Designing an antibody Fv against a PqqD family protein

The binder covers a patch of strands and loops on a PqqD family protein from a Gemmatimonadota bacterium. The strands present leucines, a valine, an alanine and a tyrosine, with lysine and arginines alongside and acidic residues in a neighboring loop. All structures and binding effects here are computed, and none has been checked by experiment.

Target: MPGETTYTIPDEVLTAQLEGEAVLLDLQTKRYYRLNATAARIWKGVEDRLEPNQIVSALMEEFTVAQTTAQAETERTLRDLRARGLLT

Starting Fv: VH: EVQLLESGGGLVQPGGSLRLSCAASGFTFDDDIENWVRQAPGKGLEWVSSIIDLVGSIYYADSVKGRFTISRDNSKNTLYLQMNSLRAEDTAVYYCAGLRFSDFSVVWGQGTTVTVSS VL: DIQMTQSPSSLSASVGDRVTITCRSSQRIDNNLNWYQQKPGKAPKLLIFVADYLQSGVPSRFRGSGSETDFTLTISGLQPEDSATYYCQQDSKTSITFGGGTKVEIK

Numbering is sequential along each chain. Binder residues are marked heavy-chain or light-chain, and unmarked residues belong to the target. Each round modifies the incumbent, the best design so far, and is compared with it.

1. Light-chain D30→N + D91→N alters two aspartates, in CDR-L1 and CDR-L3, that form salt bridges with R31 and K30 respectively. The variant is predicted to bind more weakly and is dropped. Light-chain N30 has no steady contact, light-chain N91 only grazes K30 and Y32, and light-chain F49 loses Y32. Removing charges opposite basic residues is the likely cost, though the two changes cannot be separated.

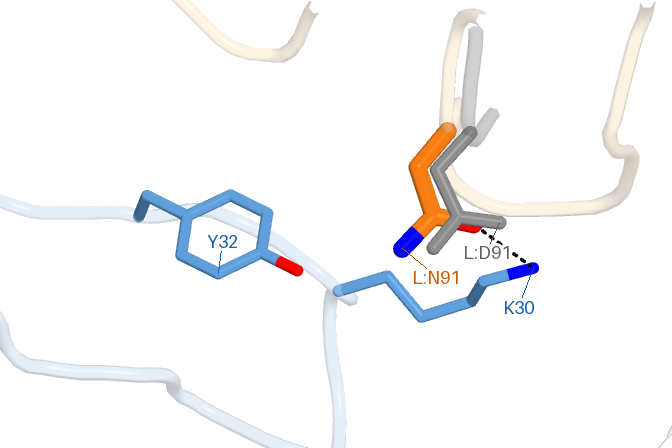
Light-chain D91→N near K30 and Y32, with the old side chain gray, the new one orange and target residues blue. Here and below, any dashes link polar atoms that lie close in one sampled model; only those that persist from model to model count as bonds in the text.

2. Light-chain F49→Y adds a hydroxyl to a framework ring resting against Y32. This is predicted to bind much more weakly, so the phenylalanine stays. No reliable pose emerges, leaving it a guess that the hydroxyl lacks room or a hydrogen-bond partner.

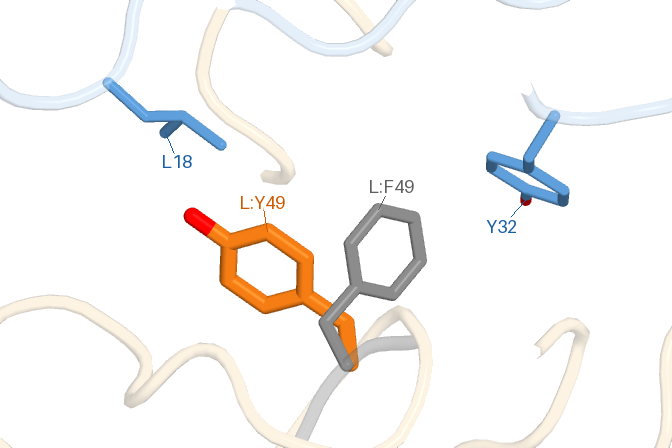
Light-chain F49→Y with L18 and Y32.

3. Heavy-chain F104→P + light-chain D91→V replaces a CDR-H3 ring lying on A16, L18 and V23, along with the aspartate paired with K30. The pair is predicted to bind more weakly and is discarded. The model cannot place the binder with confidence. Lost nonpolar surface, a loop constrained by proline or the missing charge could each contribute.

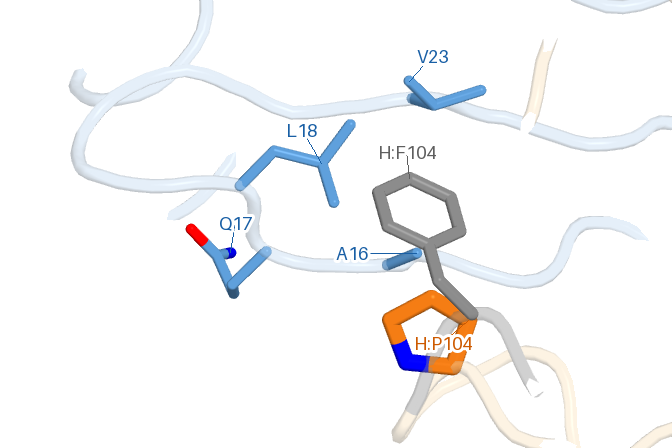
Heavy-chain F104→P with A16, Q17, L18 and V23.

4. Heavy-chain I52→W + L54→R changes two CDR-H2 residues, the first touching L27 and K30, the second E12. Predicted binding is about the same, and the incumbent stays. The tryptophan keeps both partners, while the arginine hydrogen-bonds to the D11 backbone and meets L27. Light-chain F49 gains L18, but heavy-chain I33, V55 and F104 lose L27, Q28 and L18 respectively. Gains and losses may cancel.

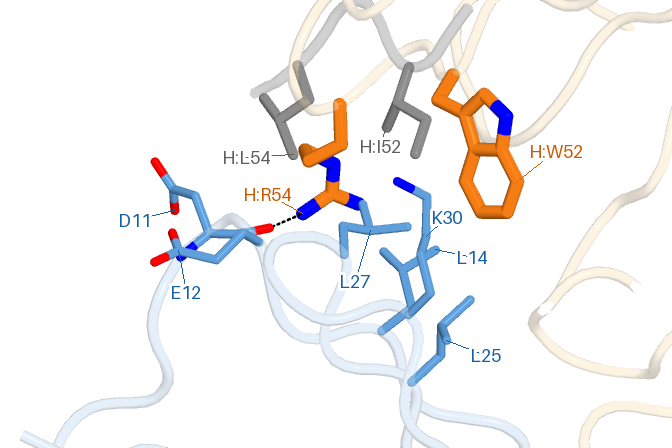
Heavy-chain I52→W + L54→R with D11, E12, L27 and K30.

5. Heavy-chain I52→L + light-chain I96→L swaps two isoleucines for their isomer. The first sits against L27 and K30, and the second, in CDR-L3, just brushes K30. The result is predicted to bind far more weakly and is rejected. With no dependable pose, contacts offer no explanation, although moving a branch point could upset packing at either site.

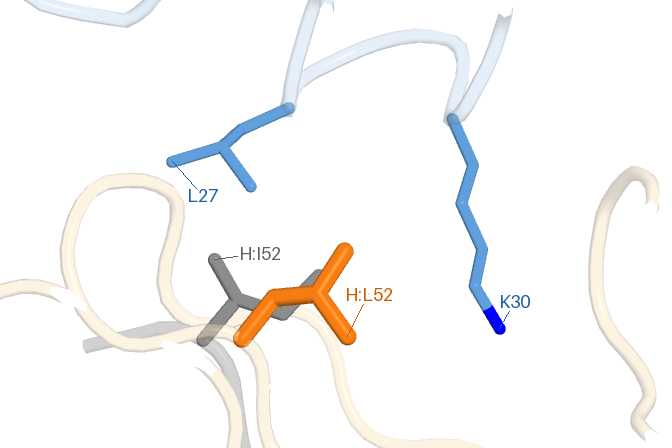
Heavy-chain I52→L with L27 and K30.

6. Heavy-chain F101→Y changes the CDR-H3 ring nestled among L14, T15, A16, V23, L24, L25 and Y32. With tyrosine, the Fv is predicted to bind much more weakly, so phenylalanine remains. The modeled complex is uncertain, but a snug, mostly nonpolar pocket would plausibly be a poor place to bury a hydroxyl.

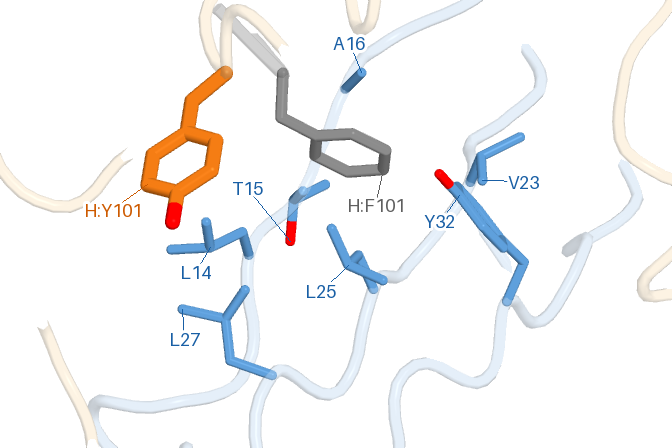
Heavy-chain F101→Y with L14, A16, V23, L25 and Y32.

7. Light-chain Y53→I + K93→F replaces a CDR-L2 tyrosine touching L18 and a CDR-L3 lysine that grazes T29 and K30. This combination is predicted to bind far more weakly and is set aside. It yields no trustworthy pose, and this round alone cannot show whether losing one ring or trading a charge for another is responsible.

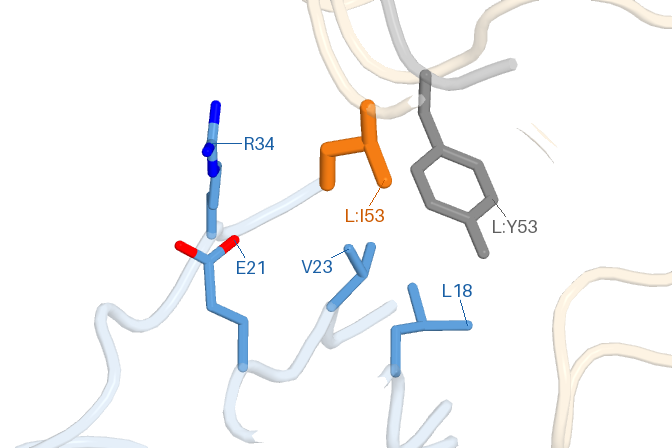
Light-chain Y53→I with L18, E21, V23 and R34.

8. Heavy-chain F101→W puts a double ring in place of the phenylalanine contacting L14 through A16, V23 through L25, and Y32. It is predicted to bind much more weakly and is not kept. The model settles on no clear arrangement. Tryptophan is probably too bulky for this pocket.

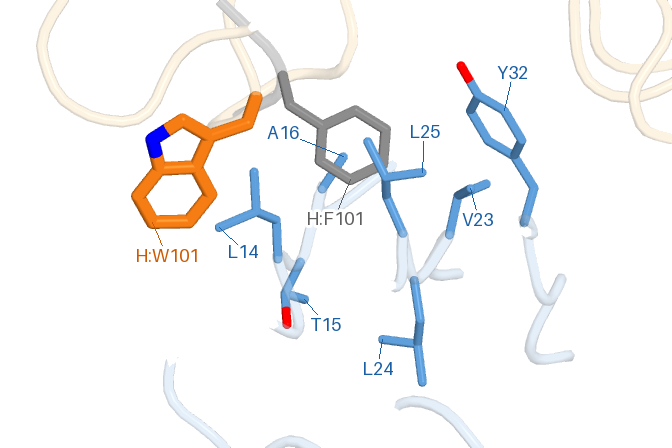
Heavy-chain F101→W with L14, A16, V23, L25 and Y32.

9. Heavy-chain L54→K replaces the CDR-H2 leucine lying against E12. The variant is predicted to bind more tightly and becomes the incumbent. The lysine touches D11, E12 and L27. A long, positive side chain probably suits this acidic loop, although no salt bridge appears. Arginine also reached D11 in round 4, where the accompanying tryptophan may have masked a benefit.

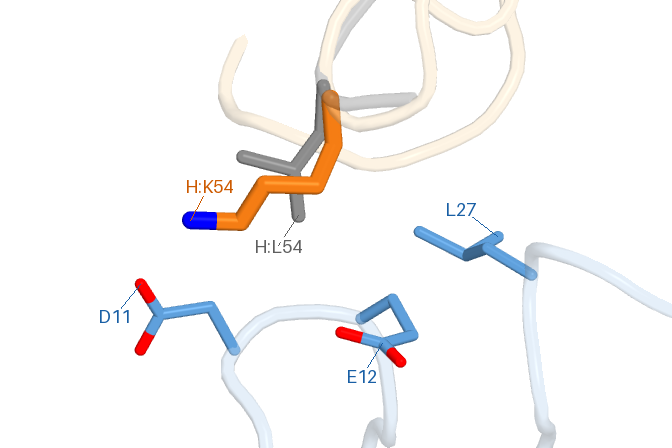
Heavy-chain L54→K with D11, E12 and L27.

10. Heavy-chain S57→K + F104→L changes a CDR-H2 serine with no steady target contact and the ring on A16, L18 and V23. Predicted binding hardly moves, so neither is adopted. The new lysine reaches Q28, while the leucine holds only A16. Heavy-chain K54 loses E12, light-chain Y53 loses V23, and light-chain N32 loses a hydrogen bond to the K30 backbone. The added contact may offset these losses.

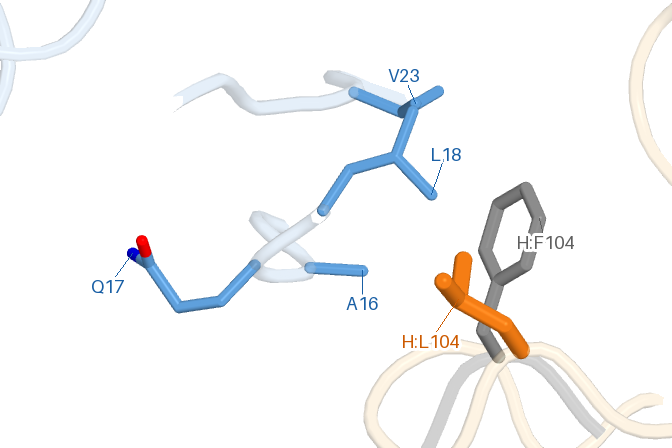
Heavy-chain F104→L with A16, Q17, L18 and V23.

11. Heavy-chain F101→L puts an aliphatic side chain where the ring sits among L14, V23, L25, Y32 and their neighbors. The design is predicted to bind far more weakly, and the incumbent stands. Leucine retains only L14. Heavy-chain F104 trades L18 for L25 and Y32, and heavy-chain K54 and V55 both lose E12. Leucine seems to underfill the pocket, which, given the tyrosine and tryptophan results, appears closely matched to phenylalanine.

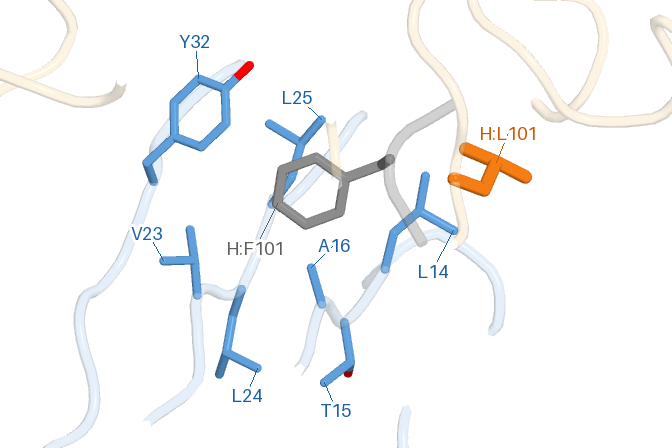
Heavy-chain F101→L with L14, A16, V23, L25 and Y32.

12. Light-chain T94→D + I96→V changes two CDR-L3 residues, a threonine with no steady target contact and the isoleucine brushing K30. Together they are predicted to bind more tightly, and both join heavy-chain K54 in the new incumbent. The aspartate has no steady contact either, and the valine still only brushes K30, so contacts do not explain the gain. Extra negative charge toward K30 and R31, or a better-seated loop, might help, but neither change can be credited alone.

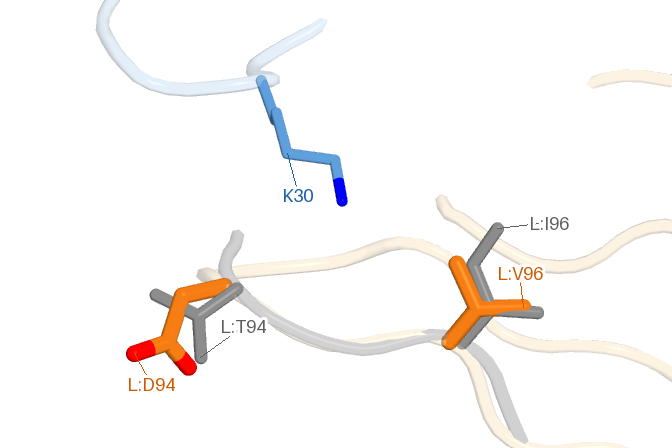
Light-chain T94→D + I96→V with K30.

13. Heavy-chain D32→E lengthens a CDR-H1 aspartate that touches L14 in the incumbent. The longer version is predicted to bind more weakly and is dropped. Glutamate keeps both the charge and the L14 contact, so the cause is unclear. Perhaps the extra methylene fits less comfortably.

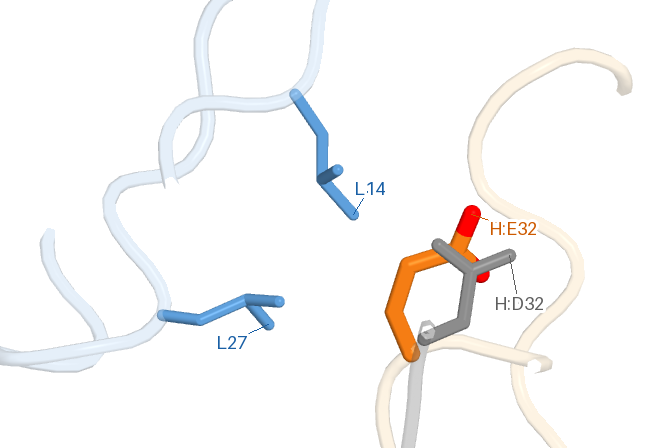
Heavy-chain D32→E with L14 and L27.

14. Heavy-chain F104→L, now by itself, replaces the ring covering A16, L18 and V23. It is predicted to bind more weakly, so phenylalanine is retained. Leucine keeps A16 and L18 but misses V23. Light-chain Y53 loses V23 and R34, and light-chain V50 loses its backbone hydrogen bond with R34. The larger ring likely fills this patch and supports CDR-L2. In round 10, heavy-chain K57 or the different background may have hidden the cost.

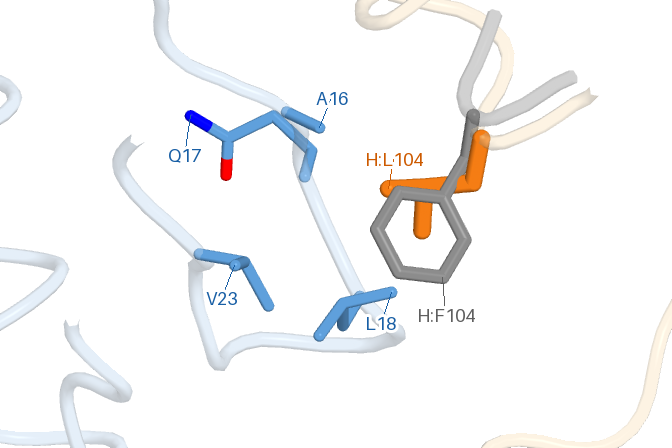
Heavy-chain F104→L with A16, Q17, L18 and V23.

15. Light-chain Y53→I, also by itself, replaces a tyrosine that now touches L18, V23 and R34. Binding is predicted to be essentially unchanged, and the incumbent is kept. Isoleucine holds only L18, while heavy-chain F104 picks up Q17. Nonpolar contact with L18 may be enough here. That points to light-chain K93→F, or the pairing, as the trouble in round 7, although the background has since changed.

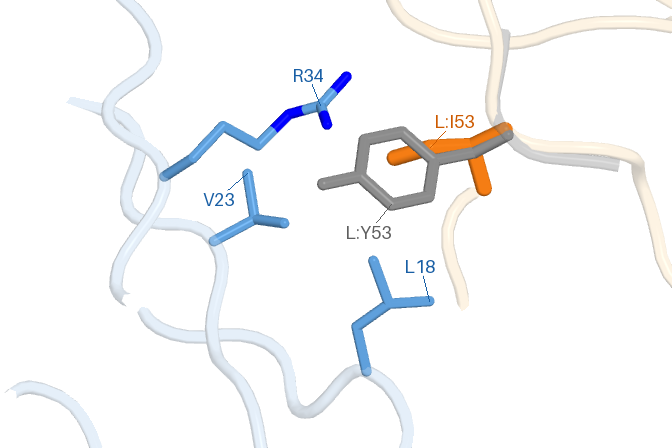
Light-chain Y53→I with L18, V23 and R34.

16. Heavy-chain D32→E + F104→L combines changes to the aspartate on L14 and the ring on A16, L18 and V23. The pair is predicted to bind more weakly and is not adopted. Glutamate keeps L14, leucine again misses V23, and light-chain Y53 loses V23 and R34. Light-chain D91 exchanges a backbone hydrogen bond with K30 for a salt bridge, which apparently cannot make up for two individually unfavorable changes.

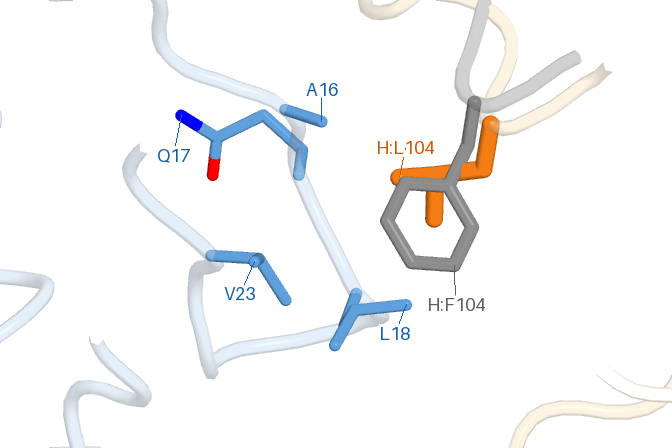
Heavy-chain F104→L with A16, Q17, L18 and V23.

The best design overall comes from round 12 and carries heavy-chain L54→K plus light-chain T94→D + I96→V. It has a confidently modeled interface and is predicted to bind much more tightly than the starting Fv.

Final Fv: VH: EVQLLESGGGLVQPGGSLRLSCAASGFTFDDDIENWVRQAPGKGLEWVSSIIDKVGSIYYADSVKGRFTISRDNSKNTLYLQMNSLRAEDTAVYYCAGLRFSDFSVVWGQGTTVTVSS VL: DIQMTQSPSSLSASVGDRVTITCRSSQRIDNNLNWYQQKPGKAPKLLIFVADYLQSGVPSRFRGSGSETDFTLTISGLQPEDSATYYCQQDSKDSVTFGGGTKVEIK

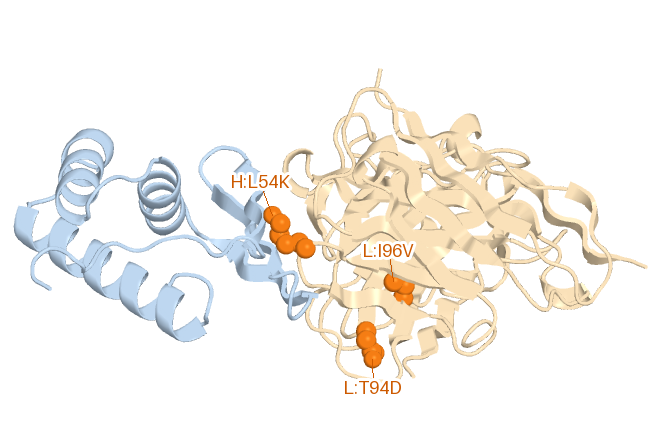
The final complex, with the target pale blue, the binder pale orange and side chains that differ from the start as orange spheres.

The predictions favor a nonpolar center with complementary charges around it. Above all, they favor phenylalanine at heavy-chain 101, in the pocket lined by L14, A16, V23, L25 and Y32. Heavy-chain F104 covers A16, L18 and V23, and light-chain F49 meets Y32, while light-chain 53 accepts tyrosine or isoleucine against L18.

At the acidic edge, the models prefer lysine at heavy-chain 54 beside D11 and E12, with heavy-chain I33, I52 and V55 against L27. On the basic side, the best design keeps light-chain D30 and D52 paired with R31 and R34, and light-chain D91 hydrogen-bonded to K30 and Y32. Light-chain D94 and V96 are favored as a pair.

The predictions argue against resizing heavy-chain F101, adding a hydroxyl to it or to light-chain F49, shrinking heavy-chain F104, lengthening heavy-chain D32, or neutralizing light-chain D30 and D91 together. On this surface, even conservative swaps can carry a large predicted cost.